# Substitutions in an antibody Fv designed against an HxlR-family regulator

The target was an HxlR-family transcriptional regulator from Gammaproteobacteria, with the sequence: MSVFSEPAEVKKNVLATRLRNGETFDATCPSRRLLSHLTSRWGTLTLITLLDGTHRFGELKRKMGGINERMLIKTLKELESTSLVHRKVYPVLPPHTEYALTAQGREAAAHIERLTDWISNHIDGT

The starting binder was an antibody Fv, with the sequence: VH: QVQLVQSGAEVKKPGSSVKVSCKASGYTFTDHAIEWVRQAPGQGLEWMGIISGESGLADYNQRFKGRVTITADESTSTAYMELSSLRSEDTAVYYCARLADTPSMPLDLWGQGTLVTVSS VL: DIVMTQTPLSLSVTPGQPASISCRSSQSLLGDNGNSALHWYLQKPGQSPQLLIYEASKRFSGVPDRFSGSGSGTDFTLKISRVEAEDVGVYYCMQSLQDPVTFGQGTKLEIK

Binder residues are labelled HC (heavy chain) or LC (light chain) and numbered sequentially along each chain, not by an antibody scheme; residues without either label belong to the target. All structures and effects on binding described here came from computational prediction, and none was measured in a laboratory.

The site was largely helical and rich in basic side chains. In the starting model, target Arg70 formed salt bridges with HC Glu35 and LC Asp99, Lys77 with HC Asp101, and the strand residue Arg87 with HC Asp31 and HC Glu54. CDR-H2 covered target Phe57, Lys61, Asn68 and Glu69, while CDR-H3 placed hydrophobic side chains against Arg70, Ile73 and Lys74. Each design was built on and compared with the reference, the best design up to that point, which was initially the starting Fv.

## 1. LC G34M

The CDR-L1 substitution LC G34M was predicted to be harmless, but brought no gain. Glycine had only grazed target Ala27, whereas methionine packed against it. This small hydrophobic contact apparently added little, and the substitution was not kept.

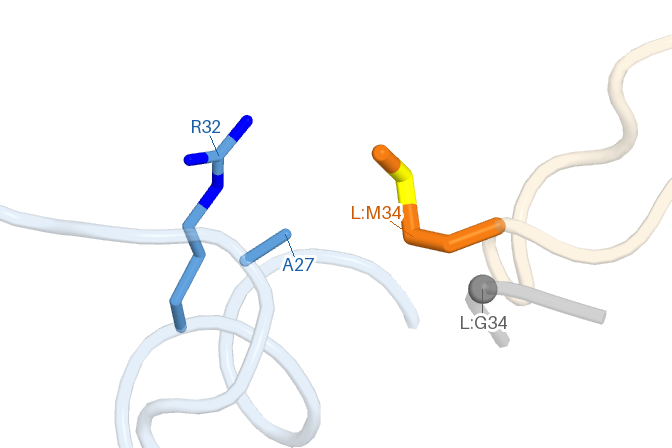
LC G34M beside target Ala27 and Arg32, with the old residue in gray, the new one in orange and the target's residues in blue. Dashes in these pictures mark polar contacts in a single prediction; the description keeps to bonds found in a majority of the models.

## 2. HC D101N

With HC D101N in CDR-H3, the design ranked about level with the reference, which was retained. Aspartate had packed against target Lys77 and formed a salt bridge with it, while the neutral asparagine hardly reached it. The ion pair therefore seemed dispensable, as is common where water competes for both charges.

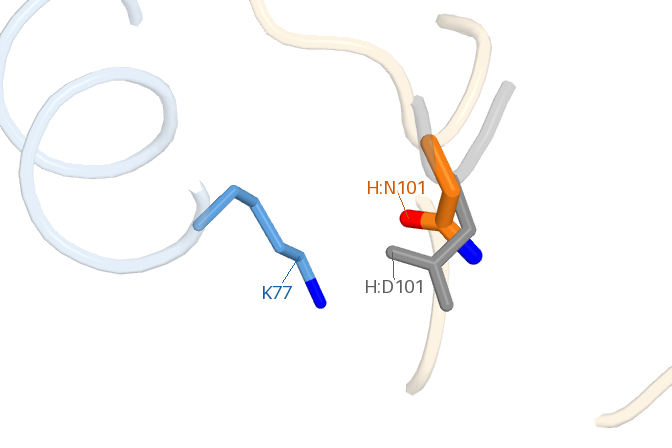
HC D101N beside target Lys77.

## 3. HC E54M

The predicted effect of HC E54M in CDR-H2 was neutral, and the reference stood. Methionine preserved the packing against target Phe57 but gave up the salt bridge to Arg87 and the hydrogen bonds to Thr97 and Tyr99. Either these polar contacts contributed little, or a more hydrophobic partner for the aromatic ring made up for them.

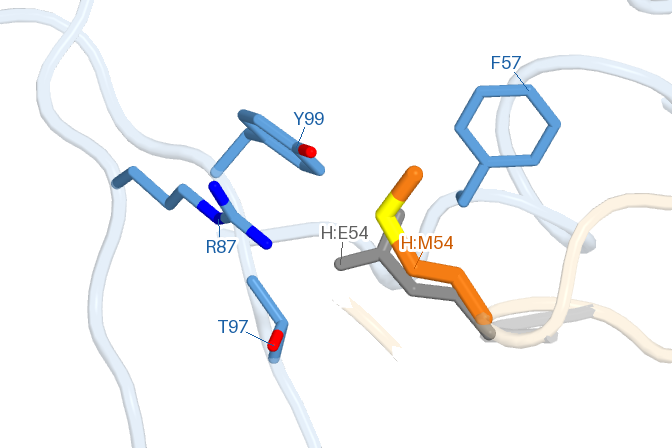
HC E54M among target Phe57, Arg87, Thr97 and Tyr99.

## 4. HC S52D/LC G34E

The pair HC S52D/LC G34E ranked lower and was discarded. In the reference, HC Ser52 of CDR-H2 rested against target Phe57, and LC Gly34 lay at the edge of Ala27. The variant could not be placed reliably on the target, so its contacts were unknown. A carboxylate crowded against an aromatic ring would plausibly be unfavorable, but neither substitution was tested alone.

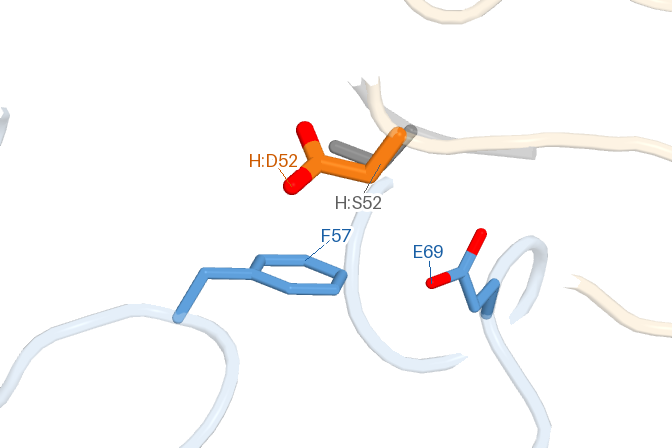
HC S52D near target Phe57 and Glu69.

## 5. HC E54L/D59Y

HC E54L/D59Y, both in CDR-H2, was predicted to be very harmful and was rejected. HC Asp59 had formed a salt bridge with target Lys61, packed against Asn68 and Glu69, and hydrogen-bonded to the Glu69 backbone. No dependable model of the new complex emerged. Because the polar contacts of HC Glu54 had been expendable in design 3, suspicion fell on the bulky tyrosine, although the branched leucine could not be excluded.

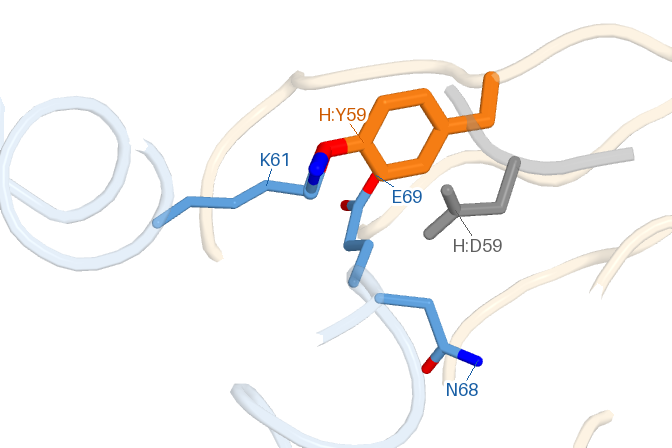
HC D59Y near target Lys61, Asn68 and Glu69.

## 6. HC T30N

HC T30N in CDR-H1 left the ranking essentially unchanged and was not adopted. Threonine had brushed target Arg87, and asparagine made similarly slight contact with Arg87 and Pro95. Elsewhere, HC Ser52 gained packing and a backbone hydrogen bond with target Glu69, but HC Asp59 came close to that residue's like charge. These shifts may have offset one another.

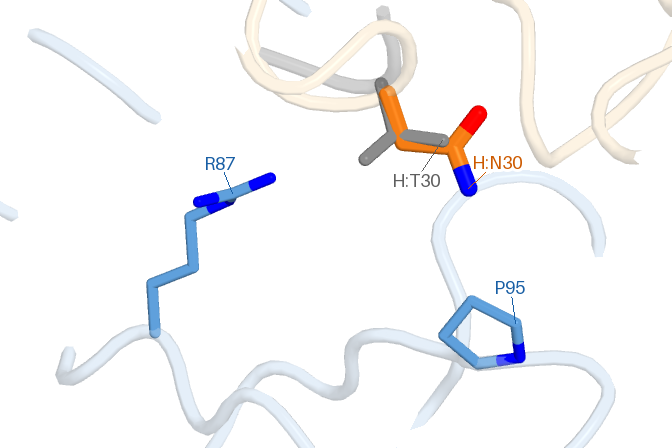
HC T30N beside target Arg87 and Pro95.

## 7. HC D59S

The single substitution HC D59S had a negative predicted effect, so the reference kept its aspartate. The variant's binding mode was uncertain, but serine is probably too short to reproduce the contacts across target Lys61, Asn68 and Glu69. This design could not distinguish the loss of charge from the loss of packing.

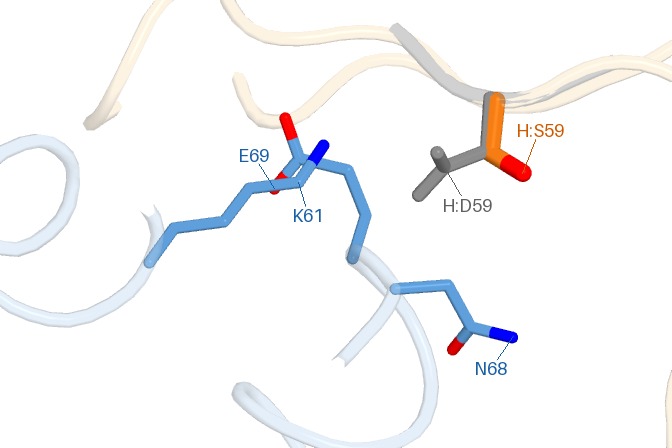
HC D59S laid onto the reference pose, with target Lys61, Asn68 and Glu69.

## 8. HC D31K

The charge reversal HC D31K in CDR-H1 was predicted to be harmless, though it did not displace the reference. The salt bridge to target Arg87 gave way to packing between two positive side chains. A flexible lysine can turn its charge toward solvent, which may explain the tolerance.

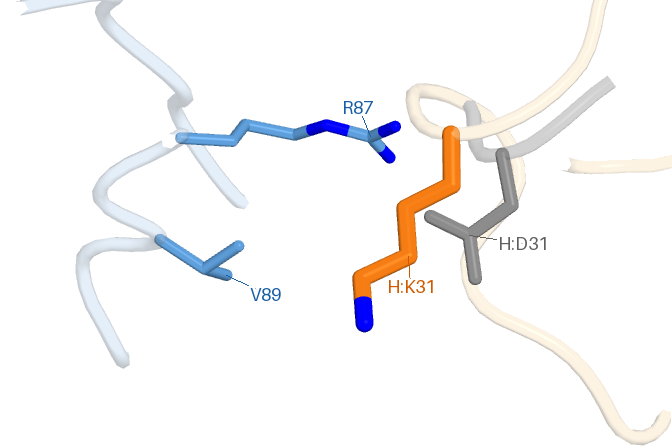
HC D31K beside target Arg87 and Val89.

## 9. HC M105R

HC M105R in CDR-H3 ranked far lower and was dropped. Methionine had lain against target Arg70 and Lys74, whose long aliphatic stems offer nonpolar surface. The arginine variant yielded no trustworthy pose. A likely cause was the introduction of a positive charge between two others, at a position that depended on close packing.

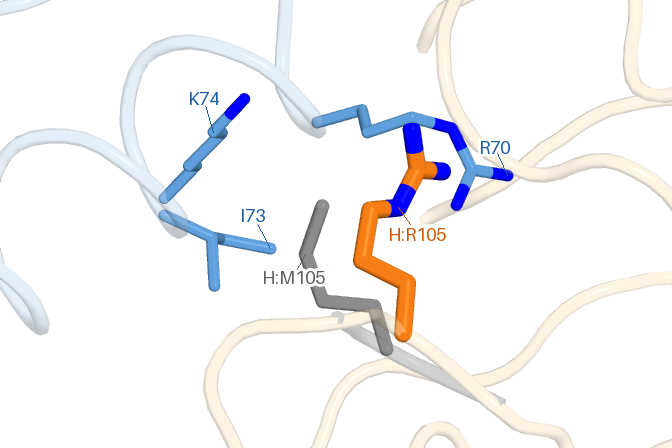
HC M105R superimposed on the reference pose, with target Arg70, Ile73 and Lys74.

## 10. HC D31E

For the conservative substitution HC D31E, the predicted effect was negligible, and the reference was unchanged. Glutamate maintained the salt bridge to target Arg87 and added packing against it. LC Asp32 also gained a backbone hydrogen bond with target Ser36, while HC Asp59 approached the like-charged Glu69. With aspartate, glutamate and lysine ranking alike, HC position 31 appeared largely indifferent to charge.

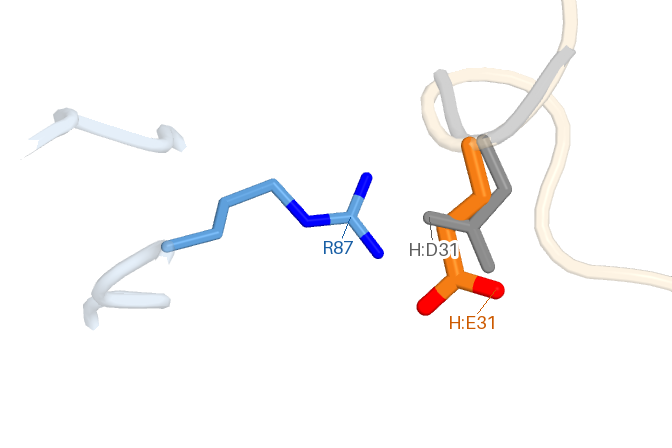
HC D31E beside target Arg87.

## 11. HC D59R/P103E

The predicted effect of HC D59R/P103E was strongly negative, and neither substitution was kept. HC Pro103 in CDR-H3 had made only glancing contact with target Lys74 and Glu78, and the new complex was too uncertain to interpret. Arginine at HC position 59 might have repelled target Lys61, while replacing the proline might have loosened the loop or set an acid against Glu78. The two contributions could not be separated.

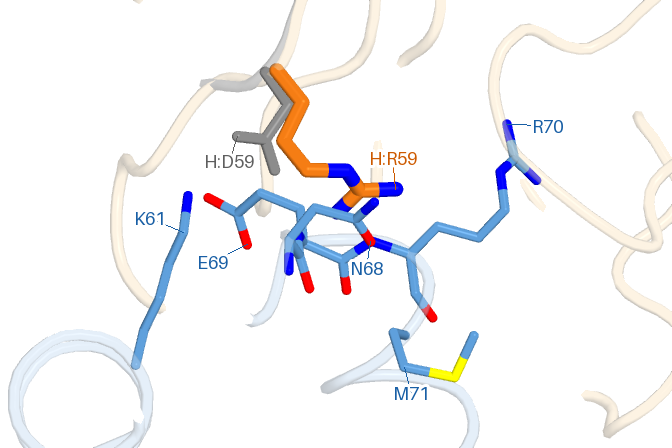
HC D59R laid onto the reference pose, with target Lys61, Asn68, Glu69, Arg70 and Met71.

## 12. HC E54N/P103E

HC E54N/P103E was predicted to be harmful and was set aside. Again, no reliable binding mode was obtained. The shorter asparagine may have lost the packing on target Phe57 that glutamate and methionine both supplied. However, both designs containing HC P103E had ranked lower, so loss of the proline was also a credible cause.

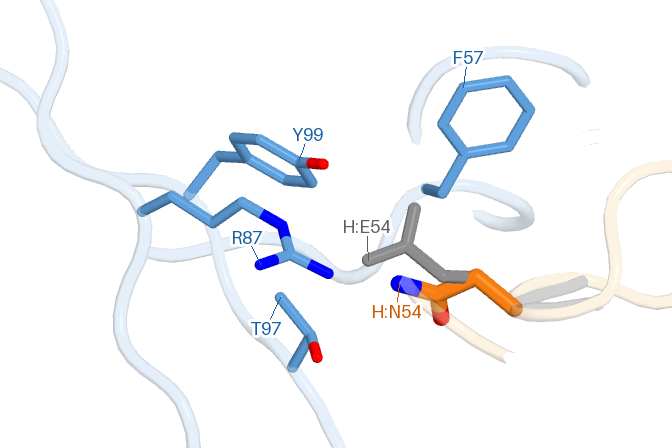
HC E54N overlaid on the reference pose, with target Phe57, Arg87, Thr97 and Tyr99.

## 13. LC L97E

LC L97E in CDR-L3 ranked higher, and this design became the reference. Leucine had made no consistent contact with the target, whereas glutamate formed a salt bridge with Lys74. The benefit probably came from giving that lysine an acidic partner without sacrificing an existing interaction.

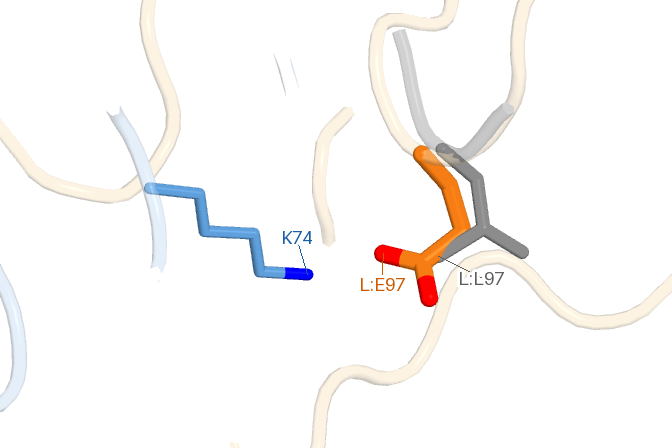
LC L97E beside target Lys74.

## 14. HC D59H

Added to LC L97E, HC D59H was predicted to be helpful and was carried forward. Histidine lost the salt bridge to target Lys61 and the hydrogen bond to the Glu69 backbone, but still packed against Asn68 and Glu69 and now hydrogen-bonded to Asn68. Around target Arg70, framework residue HC Trp47 gained packing and LC Ser96 a backbone hydrogen bond, while LC Asp99 lost its packing. HC Leu57 also settled against Glu69.

Fit against Asn68 and Glu69 thus seemed to matter more than negative charge. Histidine may have filled space that serine could not, without putting an acid next to Glu69. Tyrosine and arginine were perhaps too large, though each had been tested only in a pair.

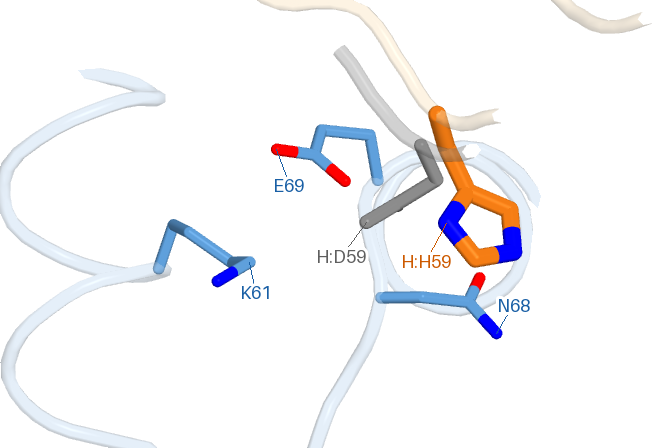
HC D59H among target Lys61, Asn68 and Glu69.

## 15. HC A58K

The design carrying HC A58K in CDR-H2 ranked far lower than the new reference and was rejected. Alanine and lysine alike made only marginal contact with target Glu69, so the contacts did not explain the result.

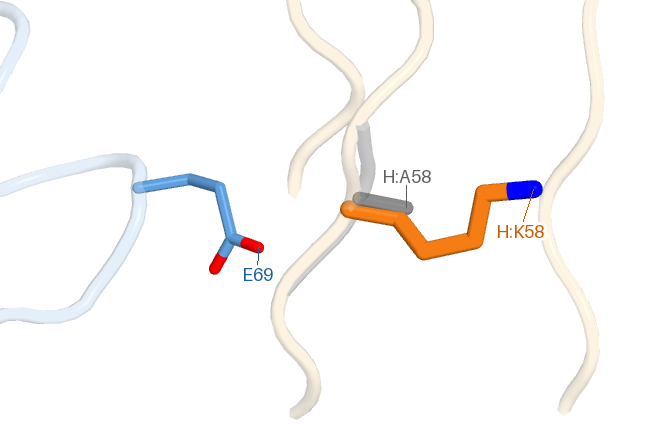
HC A58K near target Glu69.

## 16. HC G53T/LC N33T

HC G53T/LC N33T had a positive predicted effect, and both substitutions entered the reference. HC position 53 in CDR-H2 had no persistent target contact before or after. In CDR-L1, LC Thr33 kept the backbone hydrogen bond with target Arg33 and added packing against His37, a contact suited to threonine's methyl group. In addition, HC Ile50 gained packing on target Ile73, and LC Glu97 a backbone hydrogen bond with Lys74. The LC substitution had the more visible consequence, but an effect of HC Thr53 on loop shape was also possible, and neither could be credited alone.

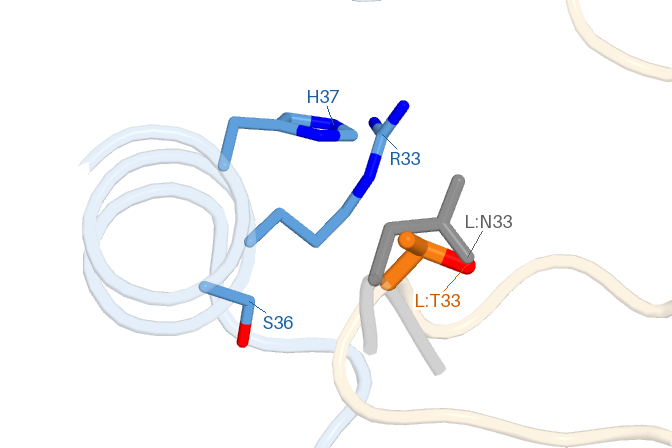
LC N33T beside target Arg33, Ser36 and His37.

## 17. HC L99E

HC L99E in CDR-H3 was predicted to be severely harmful and was not retained. Leucine had only lightly touched target Arg70 and Ile73 in the reference. Glutamate formed a salt bridge with Lys77, but LC Asp32 lost its packing on target Ser36, and LC Glu97 its backbone hydrogen bond with Lys74. The leucine may have supported the loop or the arrangement of the two chains, a role for which an extra ion pair could not compensate.

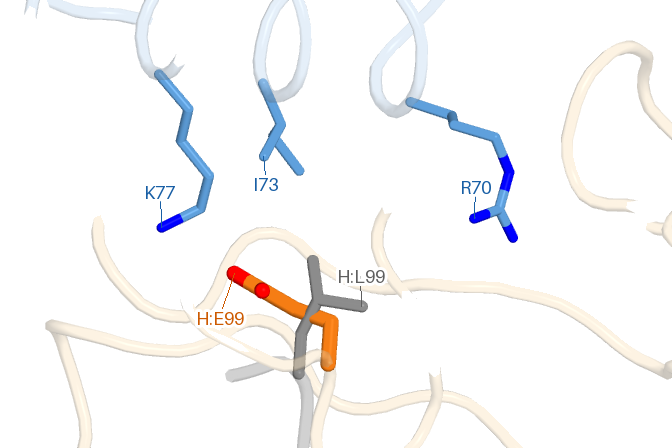
HC L99E near target Arg70, Ile73 and Lys77.

## The final design and the preferences of the site

The best design overall was design 16, which combined HC G53T/D59H with LC N33T/L97E. It ranked far higher than the starting Fv, and its interface was predicted with moderate confidence.

Its sequence was: VH: QVQLVQSGAEVKKPGSSVKVSCKASGYTFTDHAIEWVRQAPGQGLEWMGIISTESGLAHYNQRFKGRVTITADESTSTAYMELSSLRSEDTAVYYCARLADTPSMPLDLWGQGTLVTVSS VL: DIVMTQTPLSLSVTPGQPASISCRSSQSLLGDTGNSALHWYLQKPGQSPQLLIYEASKRFSGVPDRFSGSGSGTDFTLKISRVEAEDVGVYYCMQSEQDPVTFGQGTKLEIK

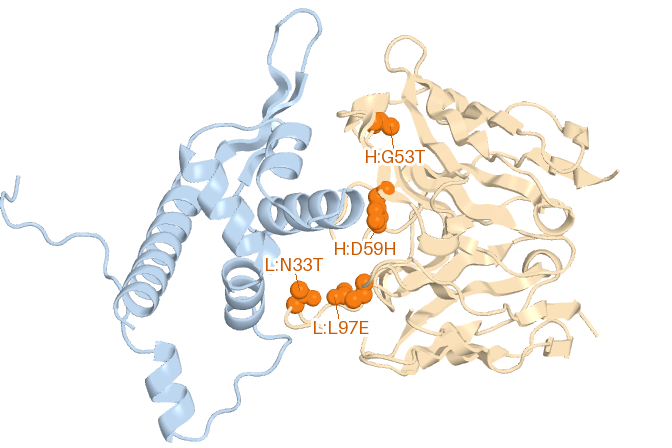
The final complex, with the target in pale blue, the binder in pale orange and the side chains that differ from the start as orange spheres.

The predictions favored a binder that combined nonpolar packing with selectively placed acids around target Arg70, Ile73 and Lys74. HC Trp47, HC Ile50, HC Met105 and LC Val101 supplied the packing, while HC Glu35 paired with Arg70 and LC Glu97 with Lys74. Beside this core, histidine was the preferred residue tried at HC position 59, against Asn68 and Glu69, and a long side chain, glutamate or methionine, suited HC position 54 against Phe57. Threonines at HC position 53 and LC position 33 were favored as a pair. The salt bridges to Arg87 and Lys77 were individually expendable in the starting Fv.

The predictions disfavored arginine at HC position 105, glutamate at HC position 99, lysine at HC position 58 and serine at HC position 59. Less directly, the paired designs argued for keeping HC Ser52 and HC Pro103. Although the site was basic, added negative charge was not favored in general: it was predicted to help where an otherwise unengaged position could reach an unpaired target lysine.